# Side-chain recognition between a minibinder and a Pseudomonas TauD/TfdA-like protein

An arginine set between an aspartate and a glutamate marks a loop near the C-terminus of the target, a TauD/TfdA-like domain-containing protein from Pseudomonas. The surrounding site mixes acidic and aliphatic side chains, and its partner here is a helical minibinder of 72 residues. All structures and effects on binding are computed predictions rather than measurements.

Target sequence: MILTKLDYSMLKPEAVVAQFKEDFSFSSDIVVLDLPKADEQRPTPKHWKDDCHSNYDDLFLQLSRHVGDVFGYSDLQNGKLIQEIFPIFKDRNKQLGSGSVHLELHTEDPALAYRADVLGFLCVRNDDKIPNLLSCPDFSTIDATLKHRLTENRYTILSDRPSTIEYKPKALETAVLQESPAEGYSFIYDPVYVDYSKMSHCEELVFKDFITLVESATFNLSMNEAQVLFINNYKCAHGRPEFTPRYDGTDRWLKRVQISKDISKHLDREYSLDIIADI

Starting binder sequence: SKIEALRAAAGNFDDNLFKVGLKMLKEAPTKEEKIEILEIMLQGTADSDFSPRKKERYKHFLRGLIARVRAQ

Folding the sequences together gives this model.
């Protein structure tokens, strides 16, 4: 795992993007940035449909645009490019960013042939210091038999989002571990949304070892106000532990963006009709 | 100009030029220039050797961008 920390807290906001252009590299699995703190923020909203503007949004979007092509999905928060991550009472018992039950480790959008290359998160507020759960296993060092089986076995990954549009995203049949000369190892991980009924007994034992491997590499990263986190969505899984929201405007509030190194890969797919482009 | 170079090259529009157009769009200073780039890409896509399905997908994407630039 390669983690890079960049401290811009003492810069003027207008200088941050220029400095980030010099410092950012795709060689990191995780990048953590400290931004200059803005003036007082509004209370944590009750719903993502409310006015959710923060004084960090413009800078967060500018930083994300230097990482790659920012995009959204029409069926995710009405196509917002920057999604809201905070507890919503209606969702409290769901494994969602808006829930409060344990959110299992996963790679984002694992049922898409091409998913976001990078996820960006901005912390508006986290006084309770609720961590992000992260796992970026080093697959180059694992048991050779397990590695071989993870690259050869085909598993069926189900979409984690019911579509509100006329068609459903397809399930993806794939190896959960892939190797390329350019990128090294990458993985797909979402045990909550795997079709276990299609696994042979041997495939299920391999998948359980995969779960143990990924979960054993878990670590905590608590974000503070004005921090940005960029995560390689092909090398890291993420989640969040159970917590007790207050629903009183003081809860943890993150912002999220999806970023692609090459948005044209997403556009030549049947789900391209759901892609919301950044300008 | 970069825009006239894109227009000339768009007679043989491909995925590489699509990526070039997106980079130019990010750097364009005005709505008018953004719209002009997008319209060149839209026509280039229509006239390209892309499959009919890929043309439909790329045109939908570009029309969405045009609408959002105009709404700014």

Each design is made from, and compared with, the best one so far, called the baseline. The starting binder is the first baseline.

1. The substitution R57G removes a long, positively charged side chain from helix 4 of the binder. The arginine has no assignable contacts, because the starting binder cannot be placed reliably on the target. Predicted binding is improved, and the design becomes the baseline. The binder now takes a defined position, with G57 just grazing target L267 and R269. A likely reason is that the helix passes too close to the target here to accommodate an arginine, whose charge might also repel R269.

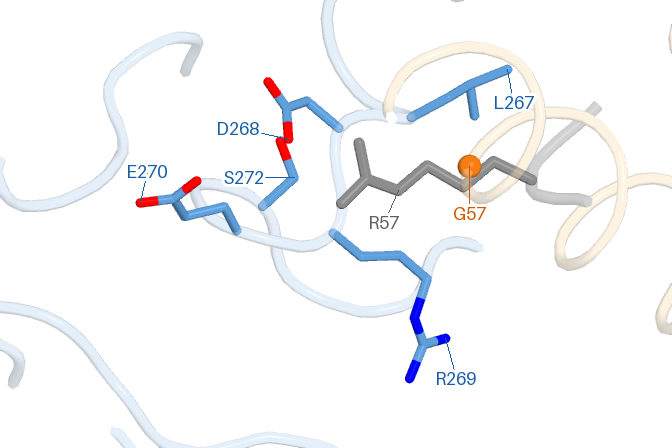
R57G, with the old side chain in gray, the new residue in orange, and target L267, D268, R269, E270 and S272 in blue. Each close-up shows one of several predicted models, with close polar atoms joined by dashes; a bond that most other predictions lack is treated as absent in the text.

2. In helix 2, L17V shortens a binder leucine that makes no consistent contact with the target. Predicted binding is essentially unchanged, and the baseline keeps L17. The valine finds no lasting partner either, so this modest change away from the interface appears to be tolerated.

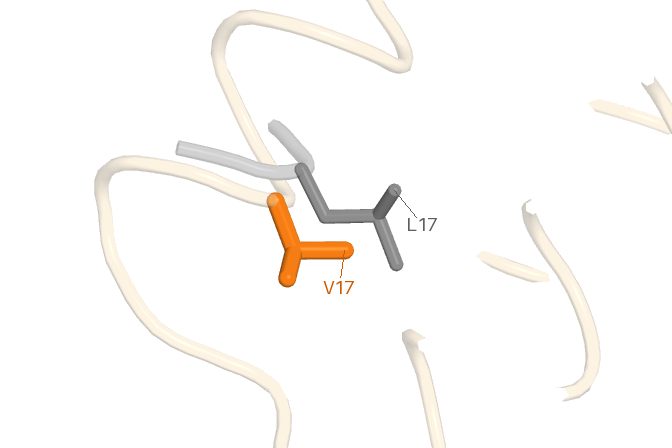
L17V on the binder, with no target residue near enough to be drawn.

3. Binder K19, also in helix 2, lies against target D262 and forms a salt bridge with it. With K19L, predicted binding is reduced, so the lysine stays. The modelled complex is too uncertain to show contacts for the leucine. Losing the charge pair is a plausible cause, since a hydrocarbon side chain offers a carboxylate neither a countercharge nor a hydrogen bond.

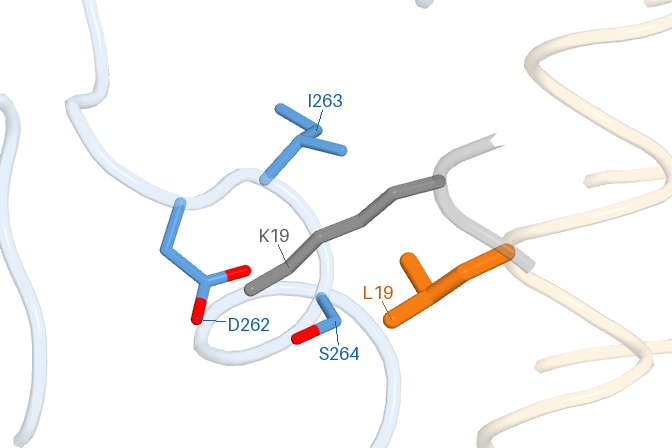
K19L beside target D262, I263 and S264.

4. This design combines R53A and G57E in helix 4. Binder R53 forms salt bridges with target D268 and E270 and rests against E270 and Y271, while G57 lightly brushes target L267 and R269. Predicted binding is greatly reduced, and neither substitution is kept. No dependable arrangement of the complex emerges. Alanine cannot form the salt bridges, and glutamate would bring bulk and negative charge toward a mostly acidic loop, but the two effects cannot be separated.

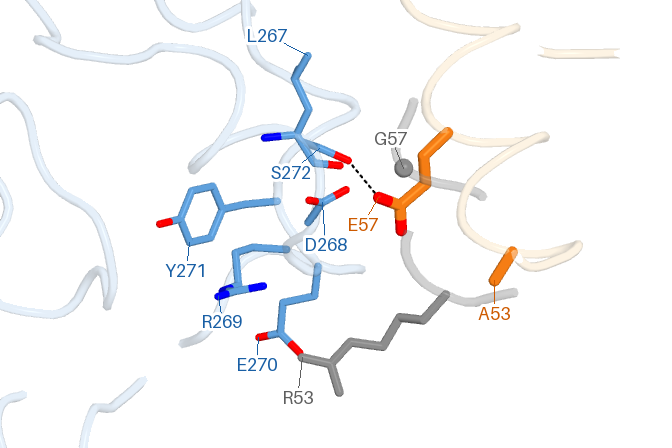
R53A and G57E with the target stretch from L267 to S272.

5. L65Y puts an aromatic ring in helix 4, where the binder leucine sits against target A277 and I279. Predicted binding is reduced, and the baseline stands. The tyrosine makes only glancing contact with those residues, and nearby, binder L22 gains contact with I279 as L25 loses it. The larger, more polar side chain probably fits this aliphatic patch less well and disturbs the packing around it.

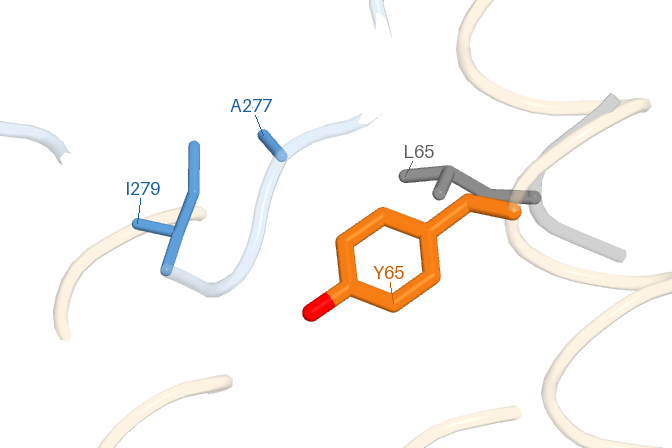
L65Y next to target A277 and I279.

6. Binder G57, at the edge of contact with target L267 and R269, receives a phenyl side chain through G57F. The result is reduced predicted binding, and glycine is retained. The binder no longer has a well-defined placement. Phenylalanine is uncharged yet, like arginine, fares worse than glycine, which suggests that size matters here apart from charge.

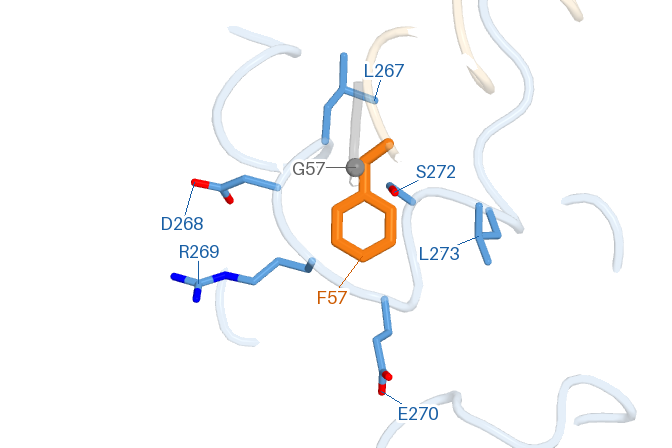
G57F among target L267, D268, R269, E270, S272 and L273.

7. L17V is now paired with H60Q. Binder L17 has no regular partner on the target, whereas H60, in helix 4, hydrogen-bonds to target R269 and D274 and also lies against R269. Predicted binding is reduced, and the pair is set aside. V17 remains out of steady contact. Q60 keeps the hydrogen bond to R269 but loses the packing and the bond to D274, and binder R53 loses its salt bridge to target D268. Because L17V alone is neutral, H60Q is the likely cause, with a flexible amide reproducing only part of what the ring does.

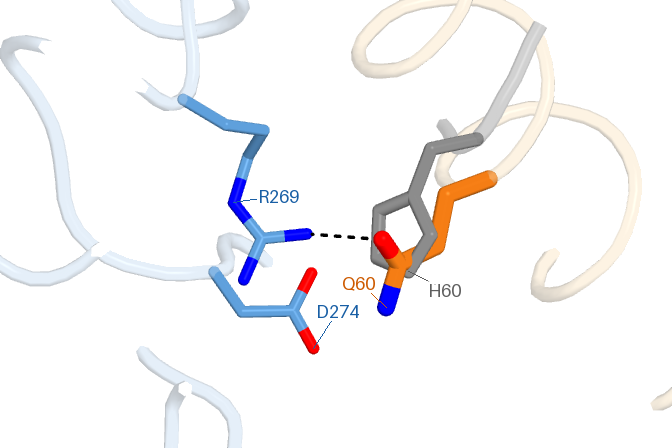
H60Q with target R269 and D274.

8. H60K exchanges the same binder histidine, which links target R269 and D274, for lysine. Predicted binding is reduced here too, leaving H60 in the baseline. The lysine forms a salt bridge with D274 but gives up the contacts with R269. A full positive charge may suit the aspartate and not the arginine, whereas a neutral histidine can both donate and accept hydrogen bonds.

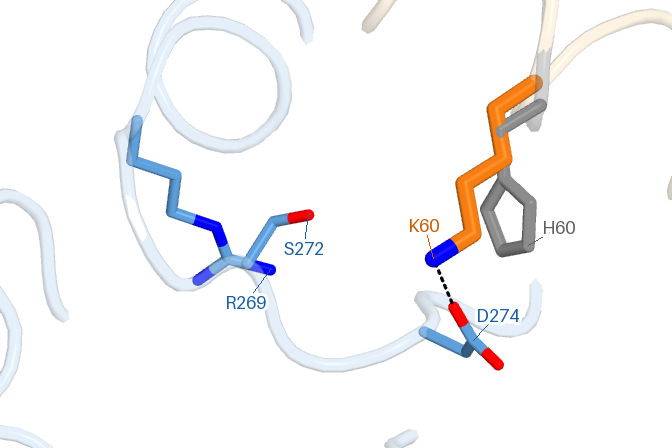
H60K with target R269, S272 and D274.

9. In helix 2, L22W enlarges a binder leucine that rests on target I263. Predicted binding is greatly improved, and this design, carrying G57 and W22, becomes the baseline. The tryptophan keeps the contact with I263, extends across target D69, A277 and I279, and hydrogen-bonds to D69. Binder L65 loses its contact with A277. The indole probably suits this spot because its broad face covers nonpolar side chains while its NH can serve the neighboring aspartate.

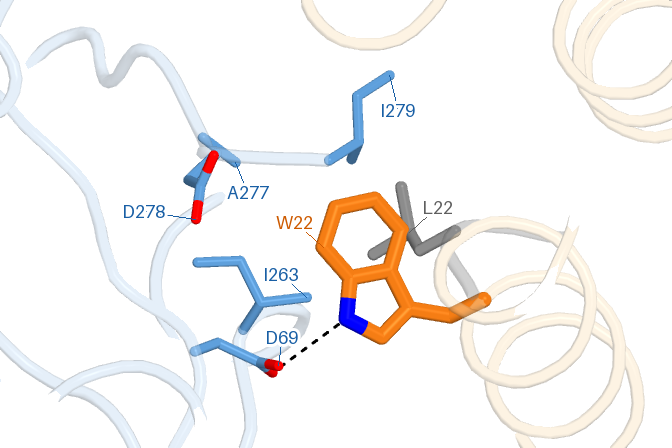
L22W among target D69, I263, A277, D278 and I279.

10. R68W introduces a tryptophan near the end of helix 4, where the binder arginine lies along target I276. Predicted binding is sharply reduced, and R68 stays. The new ring contacts target I279 instead. The rigid indole may be unable to follow the arginine's path along I276, and it moves to a residue that binder W22, L25 and L65 already cover.

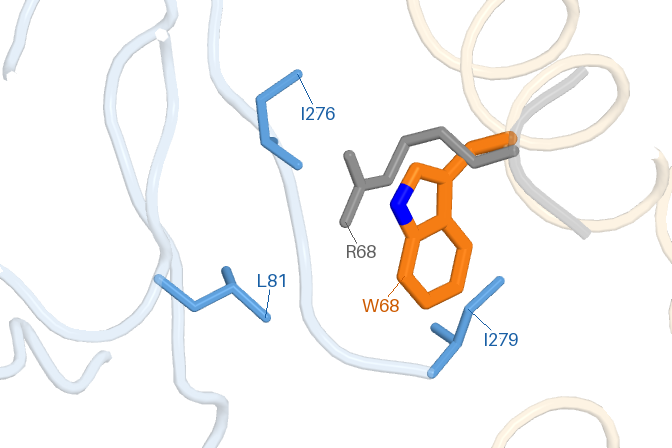
R68W with target L81, I276 and I279.

11. G57W and L65W are made together in helix 4. In the baseline, G57 skims target L267 and R269, and L65 leans on target I279. The design shows greatly reduced predicted binding and is not carried forward. Its position on the target is too uncertain for contacts to be read. Either substitution could be responsible, although crowding at both would agree with the earlier results for G57F and L65Y.

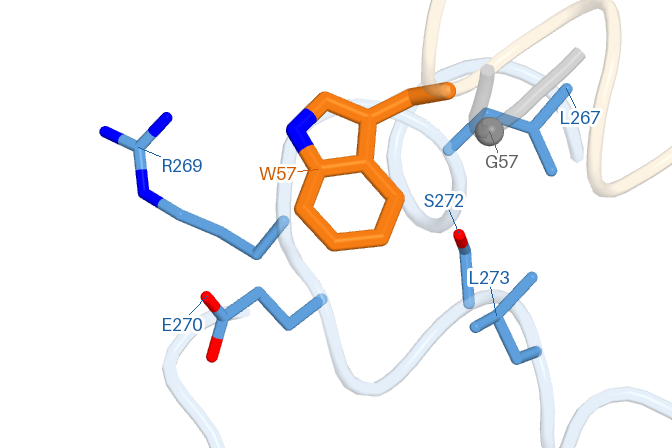
G57W near target L267, R269, E270, S272 and L273.

12. R53E reverses the charge of a binder residue that touches target E270 and forms a salt bridge with it, while L65K places a charge where leucine meets target I279. Predicted binding is strongly reduced, so the baseline holds. No reliable complex is obtained. Repulsion between the glutamate and the acidic loop is one reasonable explanation and the cost of a lysine in a nonpolar contact is another, but this design does not distinguish them.

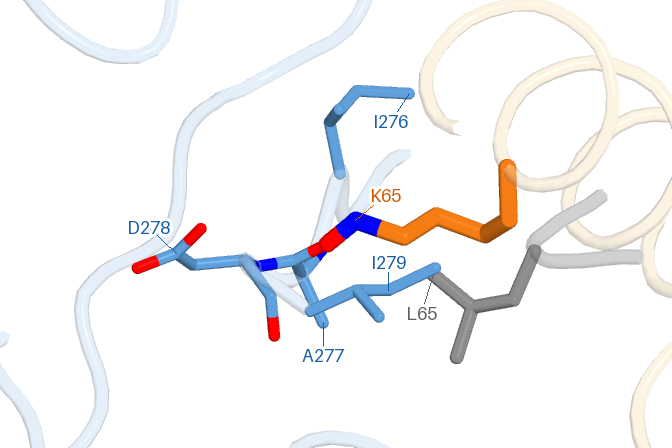
L65K beside target I276, A277, D278 and I279.

13. F18V in helix 2 is combined with K34F in helix 3. Binder F18 spreads over target I263, S264 and L267, and K34 only just reaches target I279. Predicted binding is reduced by a wide margin, and both original residues remain. The prediction gives no trustworthy view of the new contacts. Valine is probably too short to cover the target helix as phenylalanine does, though K34F may also contribute.

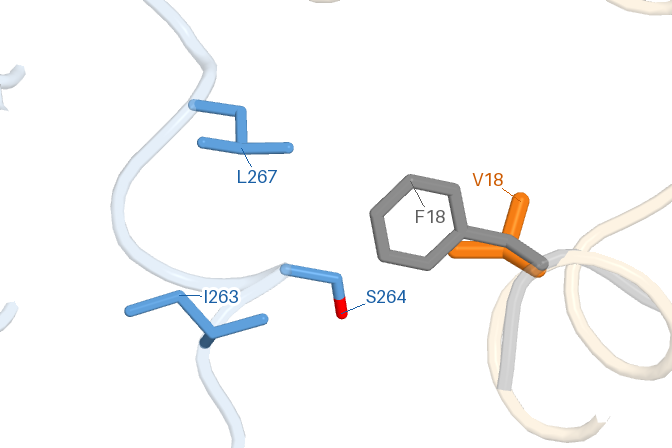
F18V, laid onto the baseline's pose, with target I263, S264 and L267.

14. L25S in helix 2 accompanies R53K in helix 4. Binder L25 contacts target I279, and R53 lies against target E270 in a salt bridge. Predicted binding is improved, and both substitutions enter the baseline. S25 scarcely reaches I279, but binder L38 now packs there. K53 lacks the salt bridge, yet lies against target R269 and E270 and makes a backbone-to-backbone hydrogen bond with R269. Binder K54 gains contact with target D268, and binder E56 takes over from H60 in packing against R269. Helix 4 may be settling more favorably along the loop, although neither substitution can be credited alone.

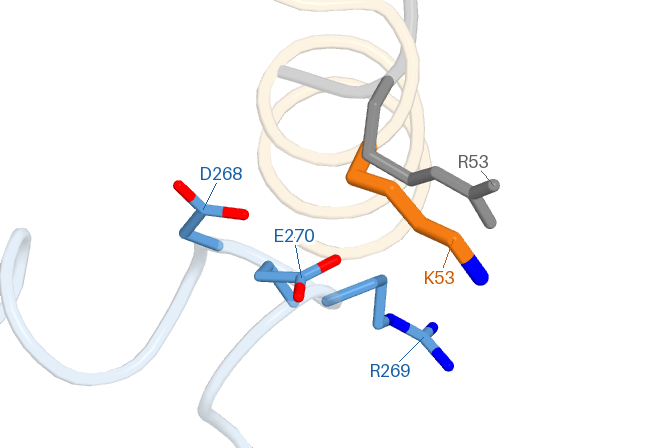
R53K with target D268, R269 and E270.

Design 14 is the best of the series. It carries R57G, L22W, L25S and R53K, and its predicted binding is greatly improved over the start, with a confidently modelled interface.

Final binder sequence: SKIEALRAAAGNFDDNLFKVGWKMSKEAPTKEEKIEILEIMLQGTADSDFSPKKKEGYKHFLRGLIARVRAQ

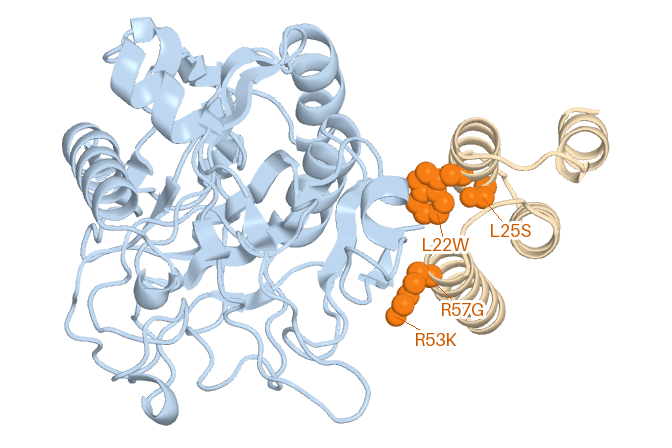
The whole final complex, with the target in pale blue, the binder in pale orange and the side chains that differ from the start as orange spheres.

For this target, the predictions favor a binder that covers the nonpolar surface formed by I263, L267, A277 and I279 with side chains matched to the space available. Tryptophan at binder position 22 gives the clearest gain, joining broad packing to a hydrogen bond with target D69. Leucine is preferred to tyrosine at 65, and phenylalanine appears to suit 18, though that evidence comes from a paired substitution. Binder L38, Y58, F61 and V69 complete the modelled packing but are untested.

Around this core, the predictions favor binder K19 opposite target D262, H60 within hydrogen-bonding reach of target D274, and R68 along target I276, where it also bonds to the backbone of A277. Binder K26 adds an untested salt bridge to target D69. A basic residue seems to suit position 53 beside the acidic loop, with lysine faring best in combination with serine at 25. At 57, glycine is favored over every larger residue tried. The changes to avoid are bulk at 57 or 65, tryptophan at 68, glutamine or lysine at 60, and loss of the positive charge at 19 and probably at 53.